# Minibinder edits on an Xre/MbcA/ParS-like antitoxin domain, residue by residue

The target is the Antitoxin Xre/MbcA/ParS-like toxin-binding domain-containing protein from Gammaproteobacteria, and the binder is an 86-residue minibinder.

Target sequence: MDAGSPISRRDFASRILESWGLETRPREGLLDKDENVLAVLSIYDSLHAIYEGDKDRASQWPGRPNRAFDGLRPLDAMLSGDIERVAKYLPYHVYNA

Starting binder: QRRRHLTPRQLRRELLRAFMAAVLDYGTEDPDATDEDDATVRAITAAFYRLANALSDLTVDDVVAVIASVSSSPPAQRLIDAIRAV

The two are predicted to dock like this:
Amino acid sequence: MDAGSPISRRDFASRILESWGLETRPREGLLDKDENVLAVLSIYDSLHAIYEGDKDRASQWPGRPNRAFDGLRPLDAMLSGDIERVAKYLPYHVYNA
Amino acid sequence: QRRRHLTPRQLRRELLRAFMAAVLDYGTEDPDATDEDDATVRAITAAFYRLANALSDLTVDDVVAVIASVSSSPPAQRLIDAIRAV
Repeated sequence: MDAGSPISRRDFASRILESWGLETRPREGLLDKDENVLAVLSIYDSLHAIYEGDKDRASQWPGRPNRAFDGLRPLDAMLSGDIERVAKYLPYHVYNA
Repeated sequence: QRRRHLTPRQLRRELLRAFMAAVLDYGTEDPDATDEDDATVRAITAAFYRLANALSDLTVDDVVAVIASVSSSPPAQRLIDAIRAV
């Protein structure tokens, strides 16, 4: 391993999912698909733009039950294969893309 | 006293952020919300984006007016309060 090699997108996405509270096995399962890696990065960017200056709120949102997800956590939607629904729900990201 | 001076571009960014944060908070924090309240928040969000796409510069008053034009219900008032706090 070369010193100073940049962290891969998959490794960064894994650290993001860990910060949202996912255990190793669900993280690995979600990140097997490249589109899910990109979606995790997009959701992270949107949450931190929306909650600028409040990293705790940004990191806690995916694990909190939410009316837009029928009372389930946004993380539950991600794990059930519907991560694009979560990405599209964050209108700040869509609005500024 | 000591407050940030926002350019029109910075104010637009802060209004967009405050609005989106309030919508996300509504989803996690309103125990009394109904299906009608959910529909109201969706309608306000659509109206807000139409306003933001139509105007180069947003003001607090513009955003408050568009929210109030859709609804006077408690979820609408909470969104207005968030905007006025900017």

The target's site combines a greasy, aromatic surface (Ile50, Tyr51, Trp61, Tyr89, Leu90, Pro91, Tyr95) with three positive side chains, Arg57, Arg64 and Arg67. The acidic Glu52 sits at the edge.

The binder meets it mostly with helix 1. Its Leu24 reaches Ile50, Tyr51, Trp61, Tyr89 and Leu90 of the target, while its Asp25 and Glu29 pair with Arg57 and Arg64. Helix 2 adds Asp38, which pairs with the target's Arg67, and Tyr49, which rests against Pro91 and Tyr95.

All the structures and outcomes below are computed; nothing has been measured at the bench. Each candidate is compared with the baseline, meaning the best design so far, and all edits are in the binder.

## Candidate 1: L24F

Leu24, in helix 1, touches the target's Ile50, Tyr51, Trp61, Tyr89 and Leu90. The edit swaps it for a larger, aromatic side chain.

L24F in the binder is expected to lower affinity for the target, and by a large margin. The baseline stays as it was. Phe24 picks up the target's Leu47 and Pro91 but loses Trp61. The likely reason is size: the bulkier ring may suit this spot less well than leucine.

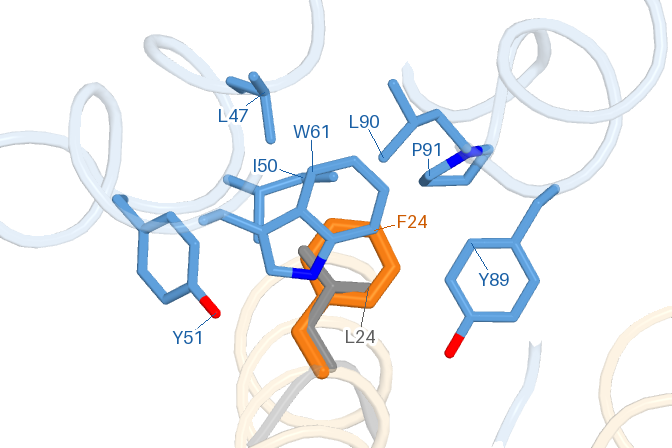
L24F in close-up, with the old side chain gray, the new one orange and the target's residues blue, including Ile50, Tyr51, Trp61 and Leu90. Only one of the repeated predictions is pictured each time, with dashes for its possible hydrogen bonds; the description keeps to bonds found in a majority of the models.

## Candidate 2: L16V + Y26R

Both positions are in helix 1. Leu16 lies against the target's Tyr95, and Tyr26 has only a marginal contact with the target's Arg67.

If L16V + Y26R were made, binding of this binder to the target would probably be compromised. The baseline is unchanged. Val16 makes slight contact with Val94 and Tyr95, while Arg26 now sits near Arg67, positive beside positive. That repulsion is a plausible cost, even though the binder's Asp35 gains a salt bridge with Arg67. The pair doesn't show what each edit contributes.

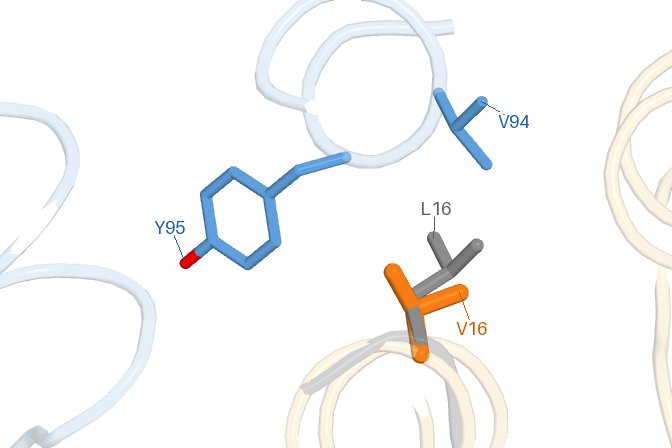
L16V in close-up, with the target's Val94 and Tyr95.

## Candidate 3: A21K + N53L

Ala21, in helix 1, touches the target's Tyr51. Asn53, in helix 2, only grazes Tyr95.

Quick pass on A21K + N53L: in the predictions, the pair seems to help binding. It becomes the new baseline. Lys21 reaches both Ile50 and Tyr51, despite lying near the like-charged Arg57, and Leu53 now rests firmly on Tyr95. Elsewhere, the side chain of the binder's Arg9 gains a hydrogen bond to the backbone of the target's Ala97. Added nonpolar contact at Tyr95 probably helps, but the two edits can't be separated.

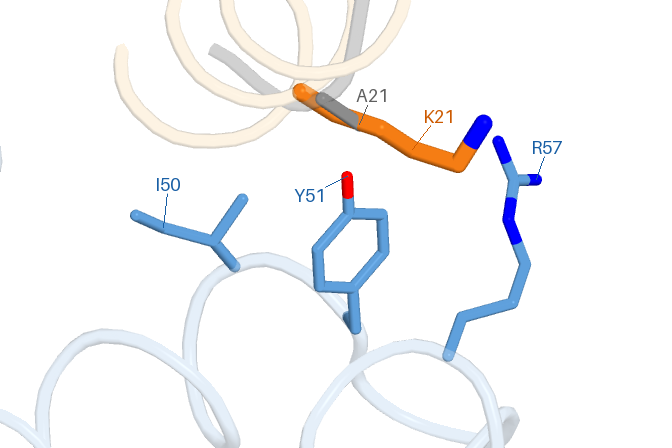
A21K in close-up, with the target's Ile50, Tyr51 and Arg57.

## Candidate 4: K21Q + D38T

Lys21 covers the target's Ile50 and Tyr51. Asp38, in helix 2, forms a salt bridge with the target's Arg67.

Assessed K21Q + D38T; the binder is predicted to underperform the baseline, which stays in place. Gln21 keeps both contacts and adds a side-chain hydrogen bond to the backbone of Ile50. Thr38 still touches Arg67 but, being uncharged, can't pair with it. The binder's Glu29 also loses its salt bridge with Arg64. Weaker charge pairing is the likeliest explanation, though the edits came together.

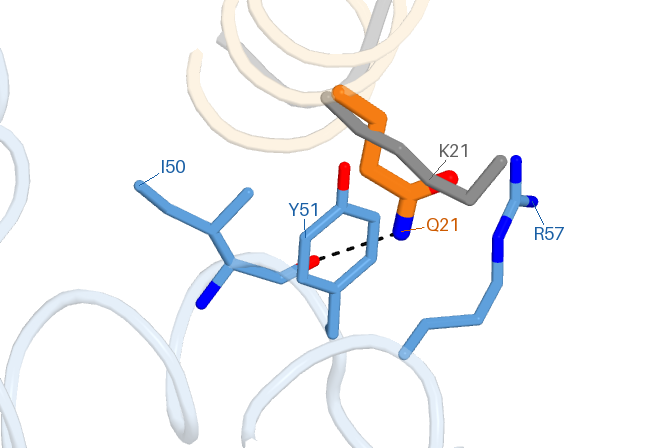
K21Q in close-up, with the target's Ile50, Tyr51 and Arg57.

## Candidate 5: R17Y + A52W

Arg17, in helix 1, touches the target's Ala49 and Ile50 and forms a salt bridge with Glu52. Ala52, in helix 2, barely reaches Tyr95.

With R17Y + A52W, binding comes out weaker than for the baseline in the model, so neither edit is kept. Tyr17 holds on to Ala49 only, and Trp52 finds no lasting contact despite its size. The binder's Arg9 and Arg12 also lose their hydrogen bonds to the target's backbone. The lost contact with Ile50 may be part of the cost; how much belongs to each edit is unknown.

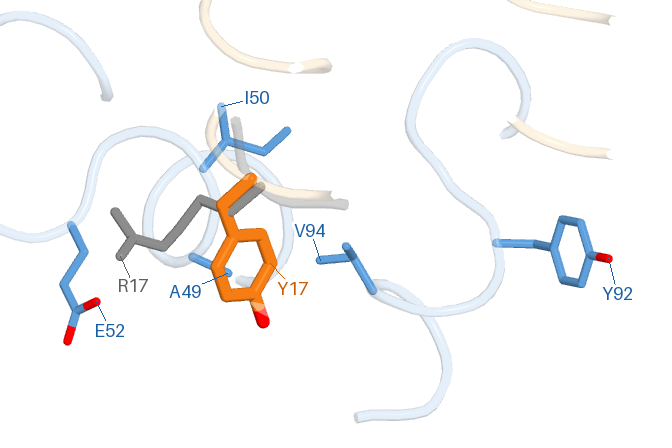
R17Y in close-up, with the target's Ala49, Ile50 and Glu52 among the residues drawn.

## Candidate 6: D38Q + L53A

Asp38 pairs with the target's Arg67, and Leu53 lies against Tyr95.

D38Q + L53A in the binder is expected to lower affinity for the target. The baseline stands. Gln38 still touches Arg67 but has no charge to offer it, and Ala53 is too short to keep a steady contact. The hydrogen bonds from Arg9 and Arg12 to the target's backbone disappear as well. Losing a charge pair and a greasy contact together fits the result, without ranking the two.

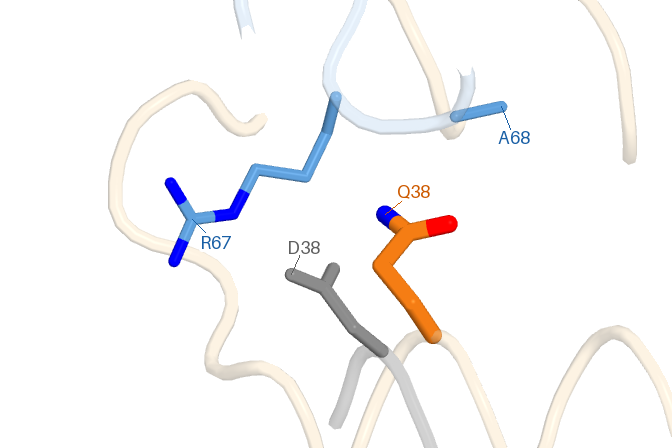
D38Q in close-up, with the target's Arg67 and Ala68.

## Candidate 7: A33L

Ala33 sits in the loop between the helices. Its backbone hydrogen-bonds to the target's Arg67, and its small side chain rests against the same residue.

If A33L were made, binding of this binder to the target would probably be badly compromised. The baseline doesn't change. The backbone hydrogen bond survives, but the side-chain contact with Arg67 doesn't, and Glu29 loses its salt bridge with Arg64. Asp35 of the binder gains one with Arg67, evidently not enough to compensate. Leucine is probably too large here.

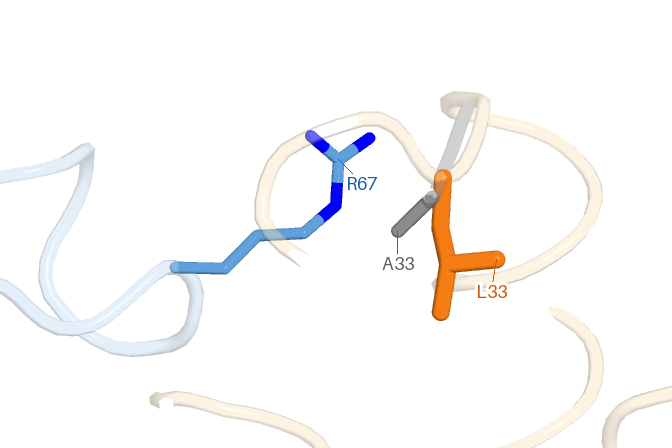
A33L in close-up, with the target's Arg67.

## Candidate 8: E29D + D35L

Glu29, in helix 1, forms salt bridges with the target's Arg57 and Arg64. Asp35, at the start of helix 2, is only marginally in contact with Arg67.

Quick pass on E29D + D35L: the pair seems to hurt binding severely, according to the predictions. The baseline remains. Asp29 keeps both salt bridges, and Leu35 touches Arg67 as lightly as before. The one listed loss is Arg17's contact with Ala49. Removing a negative charge near Arg67 may matter, but the contacts don't explain so large a drop.

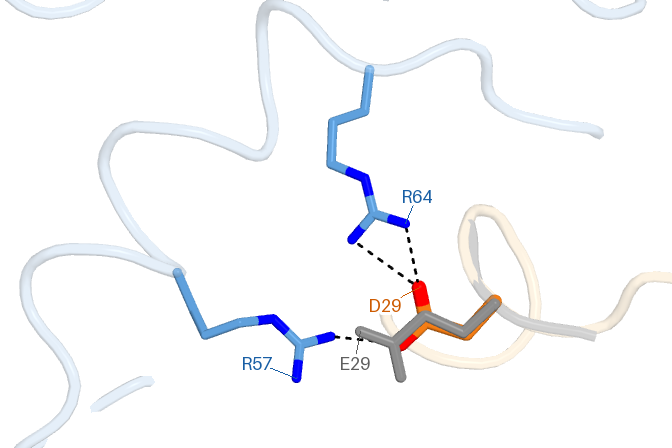
E29D in close-up, with the target's Arg57 and Arg64.

## Candidate 9: K21G + E29Q

Lys21 covers the target's Ile50 and Tyr51, and Glu29 pairs with Arg57 and Arg64.

Assessed K21G + E29Q; the binder is predicted to underperform the baseline, which is retained. Gly21, with no side chain, leaves only faint contact with Ile50 and Tyr51. Gln29 is neutral and makes no steady contact at all. Arg17 gains a hydrogen bond to the backbone of Ala49, while Arg9 loses its own to Ala97. The loss of both salt bridges is a reasonable suspect, but Gly21 may share the blame.

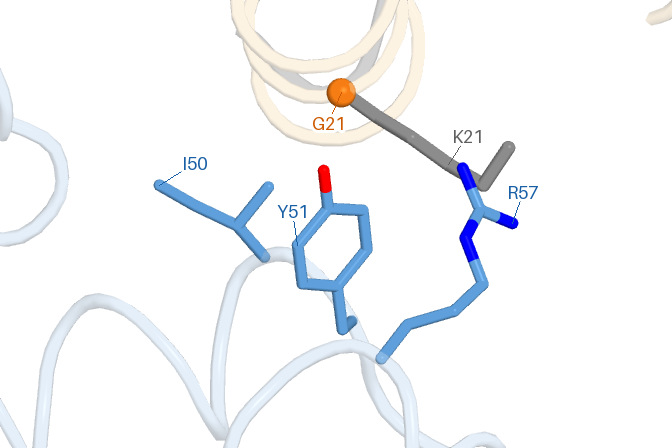
K21G in close-up, with the target's Ile50, Tyr51 and Arg57.

## Candidate 10: L16V

In the current baseline, Leu16 touches the target's Tyr95 and Asn96. This time its replacement is tried alone.

With L16V, binding comes out stronger than for the baseline in the model, and the edit is carried forward. Val16 contacts Pro91, Val94 and Tyr95. Around it, the side chain of Arg12 switches its hydrogen bond from the backbone of Tyr95 to that of Val94, and Tyr49 gains one to the backbone of Tyr89. The smaller nonpolar side chain probably suits this patch better. Candidate 2 had the same edit beside Y26R, in an earlier background, so its loss can't be pinned on valine.

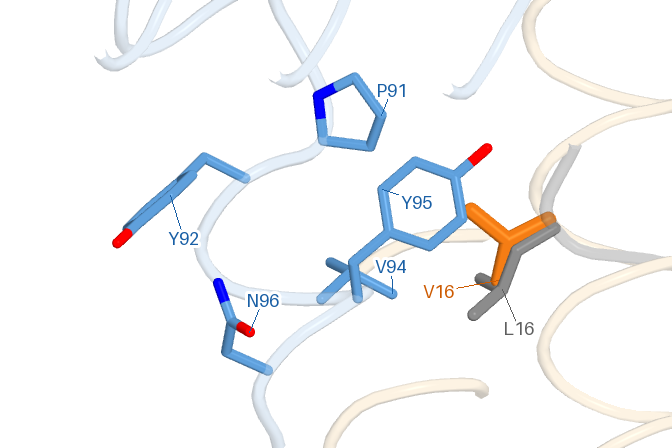
L16V in close-up, with the target's Pro91, Val94 and Tyr95 among the residues drawn.

## Candidate 11: A33M + A52G

Ala33 makes its backbone hydrogen bond to the target's Arg67 and rests against it. Ala52 barely meets Val94.

A33M + A52G in the binder is expected to lower affinity for the target by a large margin. The baseline holds. Met33 keeps the backbone bond but not the side-chain contact, and Gly52 touches nothing steadily. Arg12's hydrogen bond to Val94 and Val16's contact with Pro91 are lost too. As with leucine, excess size at position 33 is the likely problem, though Gly52 could contribute.

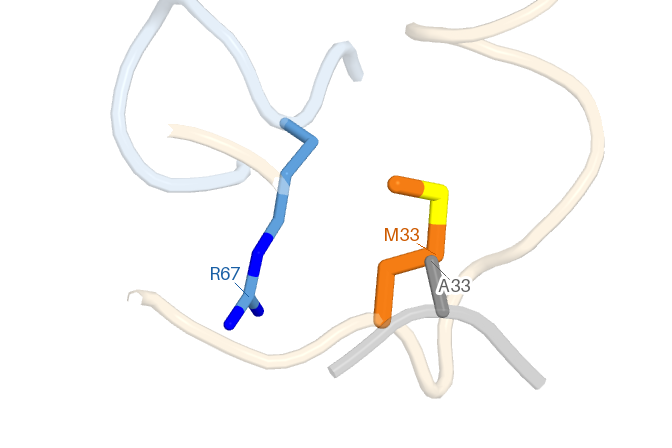
A33M in close-up, with the target's Arg67.

## Candidate 12: L24V + A33G

Leu24 now touches the target's Ile50, Tyr51, Trp61 and Leu90. Ala33 keeps its usual two contacts with Arg67.

If L24V + A33G were made, binding of this binder to the target would probably be compromised. The baseline is kept. Val24 retains Tyr51 and Trp61 but loses Ile50 and Leu90. Gly33 preserves the backbone hydrogen bond and gives up the side-chain contact. Both new side chains are smaller, so lost nonpolar contact is the natural reading, with the shares unresolved.

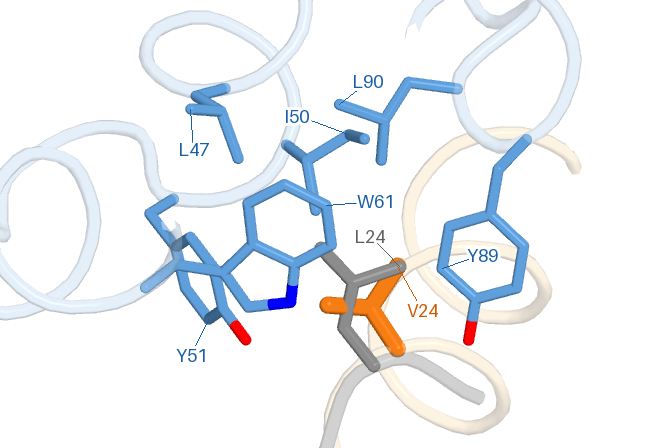
L24V in close-up, with the target's Ile50, Tyr51, Trp61 and Leu90 among the residues drawn.

## Candidate 13: L24I

The same Leu24 is edited alone, to a side chain with the same atoms but a different branching point.

Quick pass on L24I: it seems to hurt binding, in the model's view. The baseline stays. Ile24 touches Ile50, Tyr51, Tyr89 and Leu90 but loses Trp61. Since size and polarity hardly change, the shape of the side chain is the probable cause.

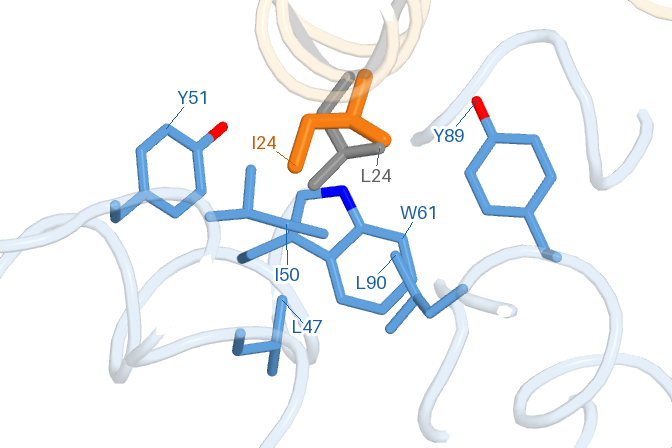
L24I in close-up, with the target's Ile50, Tyr51, Trp61 and Tyr89 among the residues drawn.

## Candidate 14: E29R + D38E

Glu29 pairs with the target's Arg57 and Arg64, and Asp38 with Arg67.

Assessed E29R + D38E; the binder is predicted to underperform the baseline by a wide margin, so nothing carries over. Arg29 makes no steady contact, and Glu38 touches Arg67 without forming the salt bridge, although it keeps the negative charge. Putting a positive charge where the target is already positive is the likeliest fault, but D38E may add to it.

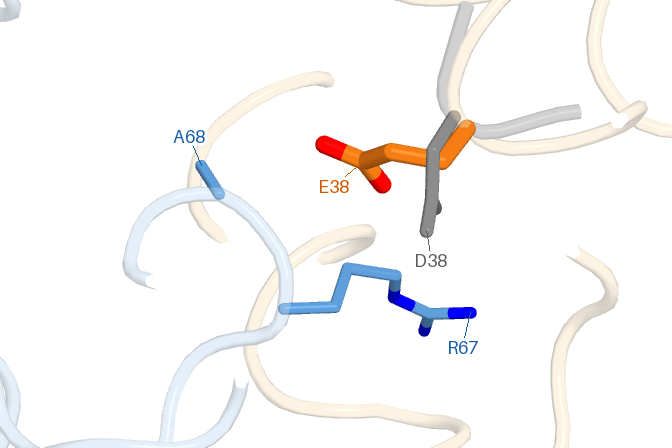
D38E in close-up, with the target's Arg67 and Ala68.

## Candidate 15: R17M

In this baseline, Arg17 touches the target's Ala49 and Ile50, and its side chain hydrogen-bonds to the backbone of Ile50.

With R17M, binding comes out stronger than for the baseline in the predictions, and the edit joins it. Met17 gives up the hydrogen bond, keeps Ala49 and Ile50, and adds Tyr95. An uncharged, flexible side chain probably suits these mostly nonpolar neighbors better, even though Arg13 and Val16 lose their contacts with Tyr95.

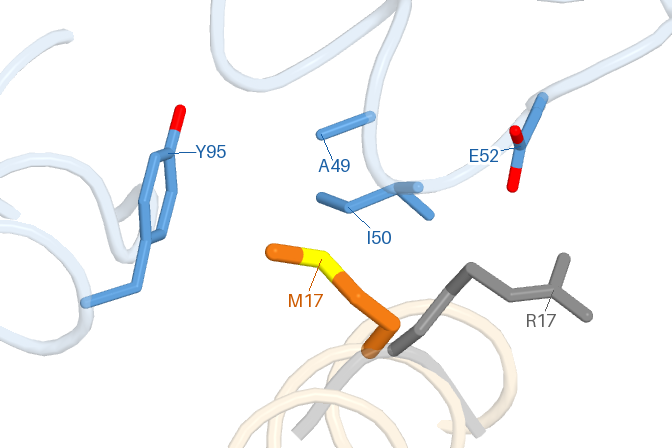
R17M in close-up, with the target's Ala49, Ile50, Glu52 and Tyr95.

## Candidate 16: D38I + A52M

Asp38 pairs with the target's Arg67, and Ala52 has a marginal contact with Val94.

D38I + A52M in the binder is expected to lower affinity for the target by a large margin. The baseline is untouched. Ile38 still lies against Arg67 but can't pair with its charge. Met52 does gain Tyr95, yet Val16 loses Pro91 and Met17 loses Ile50. The missing charge at 38 is a likely contributor; Met52's role is unclear.

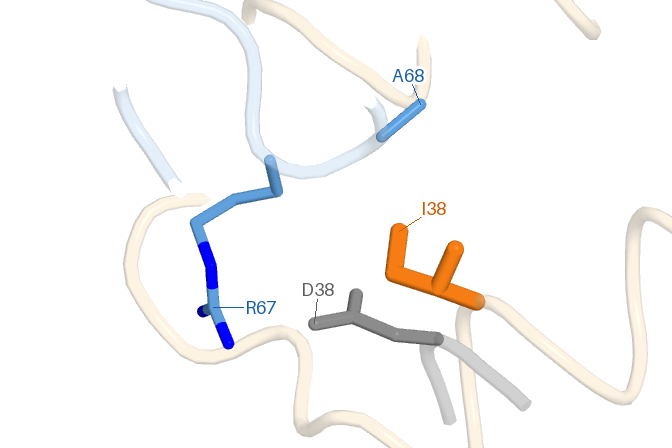
D38I in close-up, with the target's Arg67 and Ala68.

## Candidate 17: Y49R + L53E

Tyr49, in helix 2, touches the target's Pro91, His93 and Val94, and its side chain hydrogen-bonds to the backbone of Tyr89. Leu53 lies against Val94.

If Y49R + L53E were made, binding of this binder to the target would probably be severely compromised. The baseline stays. Arg49 hydrogen-bonds to the backbone of Lys88 and Tyr89 and touches Tyr95, but loses Pro91, His93 and Val94. Glu53 only brushes Val94. Charged side chains are probably a poor match for this largely nonpolar patch, though the pair leaves their separate effects open.

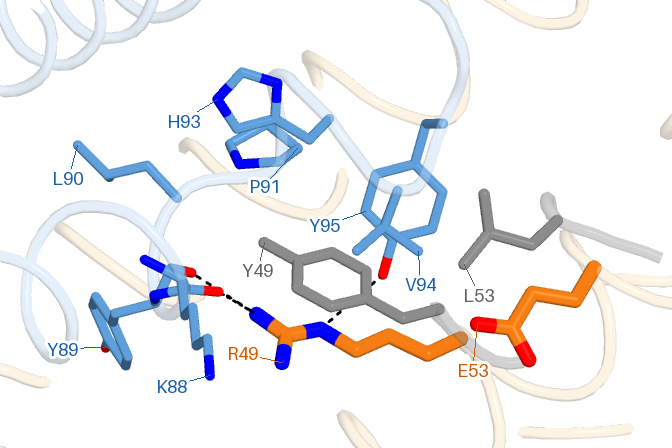
Y49R + L53E in close-up, with the target's Tyr89, Pro91, His93 and Val94 among the residues drawn.

## The best design

The best design is the baseline left after R17M. It carries L16V, R17M, A21K and N53L, and is predicted to bind far better than the starting binder.

Final binder: QRRRHLTPRQLRRELVMAFMKAVLDYGTEDPDATDEDDATVRAITAAFYRLALALSDLTVDDVVAVIASVSSSPPAQRLIDAIRAV

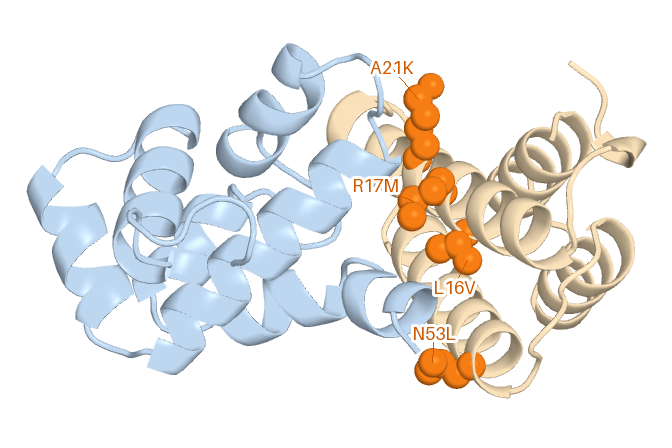
The whole final complex, with the target pale blue, the binder pale orange and the side chains that differ from the start shown as orange spheres.

## What this target wants from a binder

The predictions favor a helix 1 with a nonpolar face. Position 24 is the clearest case: leucine touches Ile50, Tyr51, Trp61, Tyr89 and Leu90 of the target, and both phenylalanine and isoleucine lose when tried alone. Valine at 16 and methionine at 17 each gain on their own, so modest, uncharged side chains look right there. Lysine at 21 arrived with Leu53, so its own share is unknown.

Negative charge should face the target's arginines. Asp25 pairs with Arg57, Glu29 with Arg64 and Asp38 with Arg67. Every replacement tried at 29 or 38 lost, but always with a second edit, so the case for keeping these acids is strong rather than proven. Avoid adding positive charge beside these arginines.

The loop wants a small residue at 33. Leucine alone costs a great deal, while methionine and glycine both fall in losing pairs, which makes alanine the safest choice.

On helix 2, keep Tyr49 and Leu53 against the nonpolar patch around Pro91 and Val94, and avoid charge there, bearing in mind that neither was tested alone. Position 52 offers no clear lesson: tryptophan, glycine and methionine all appeared in losing pairs.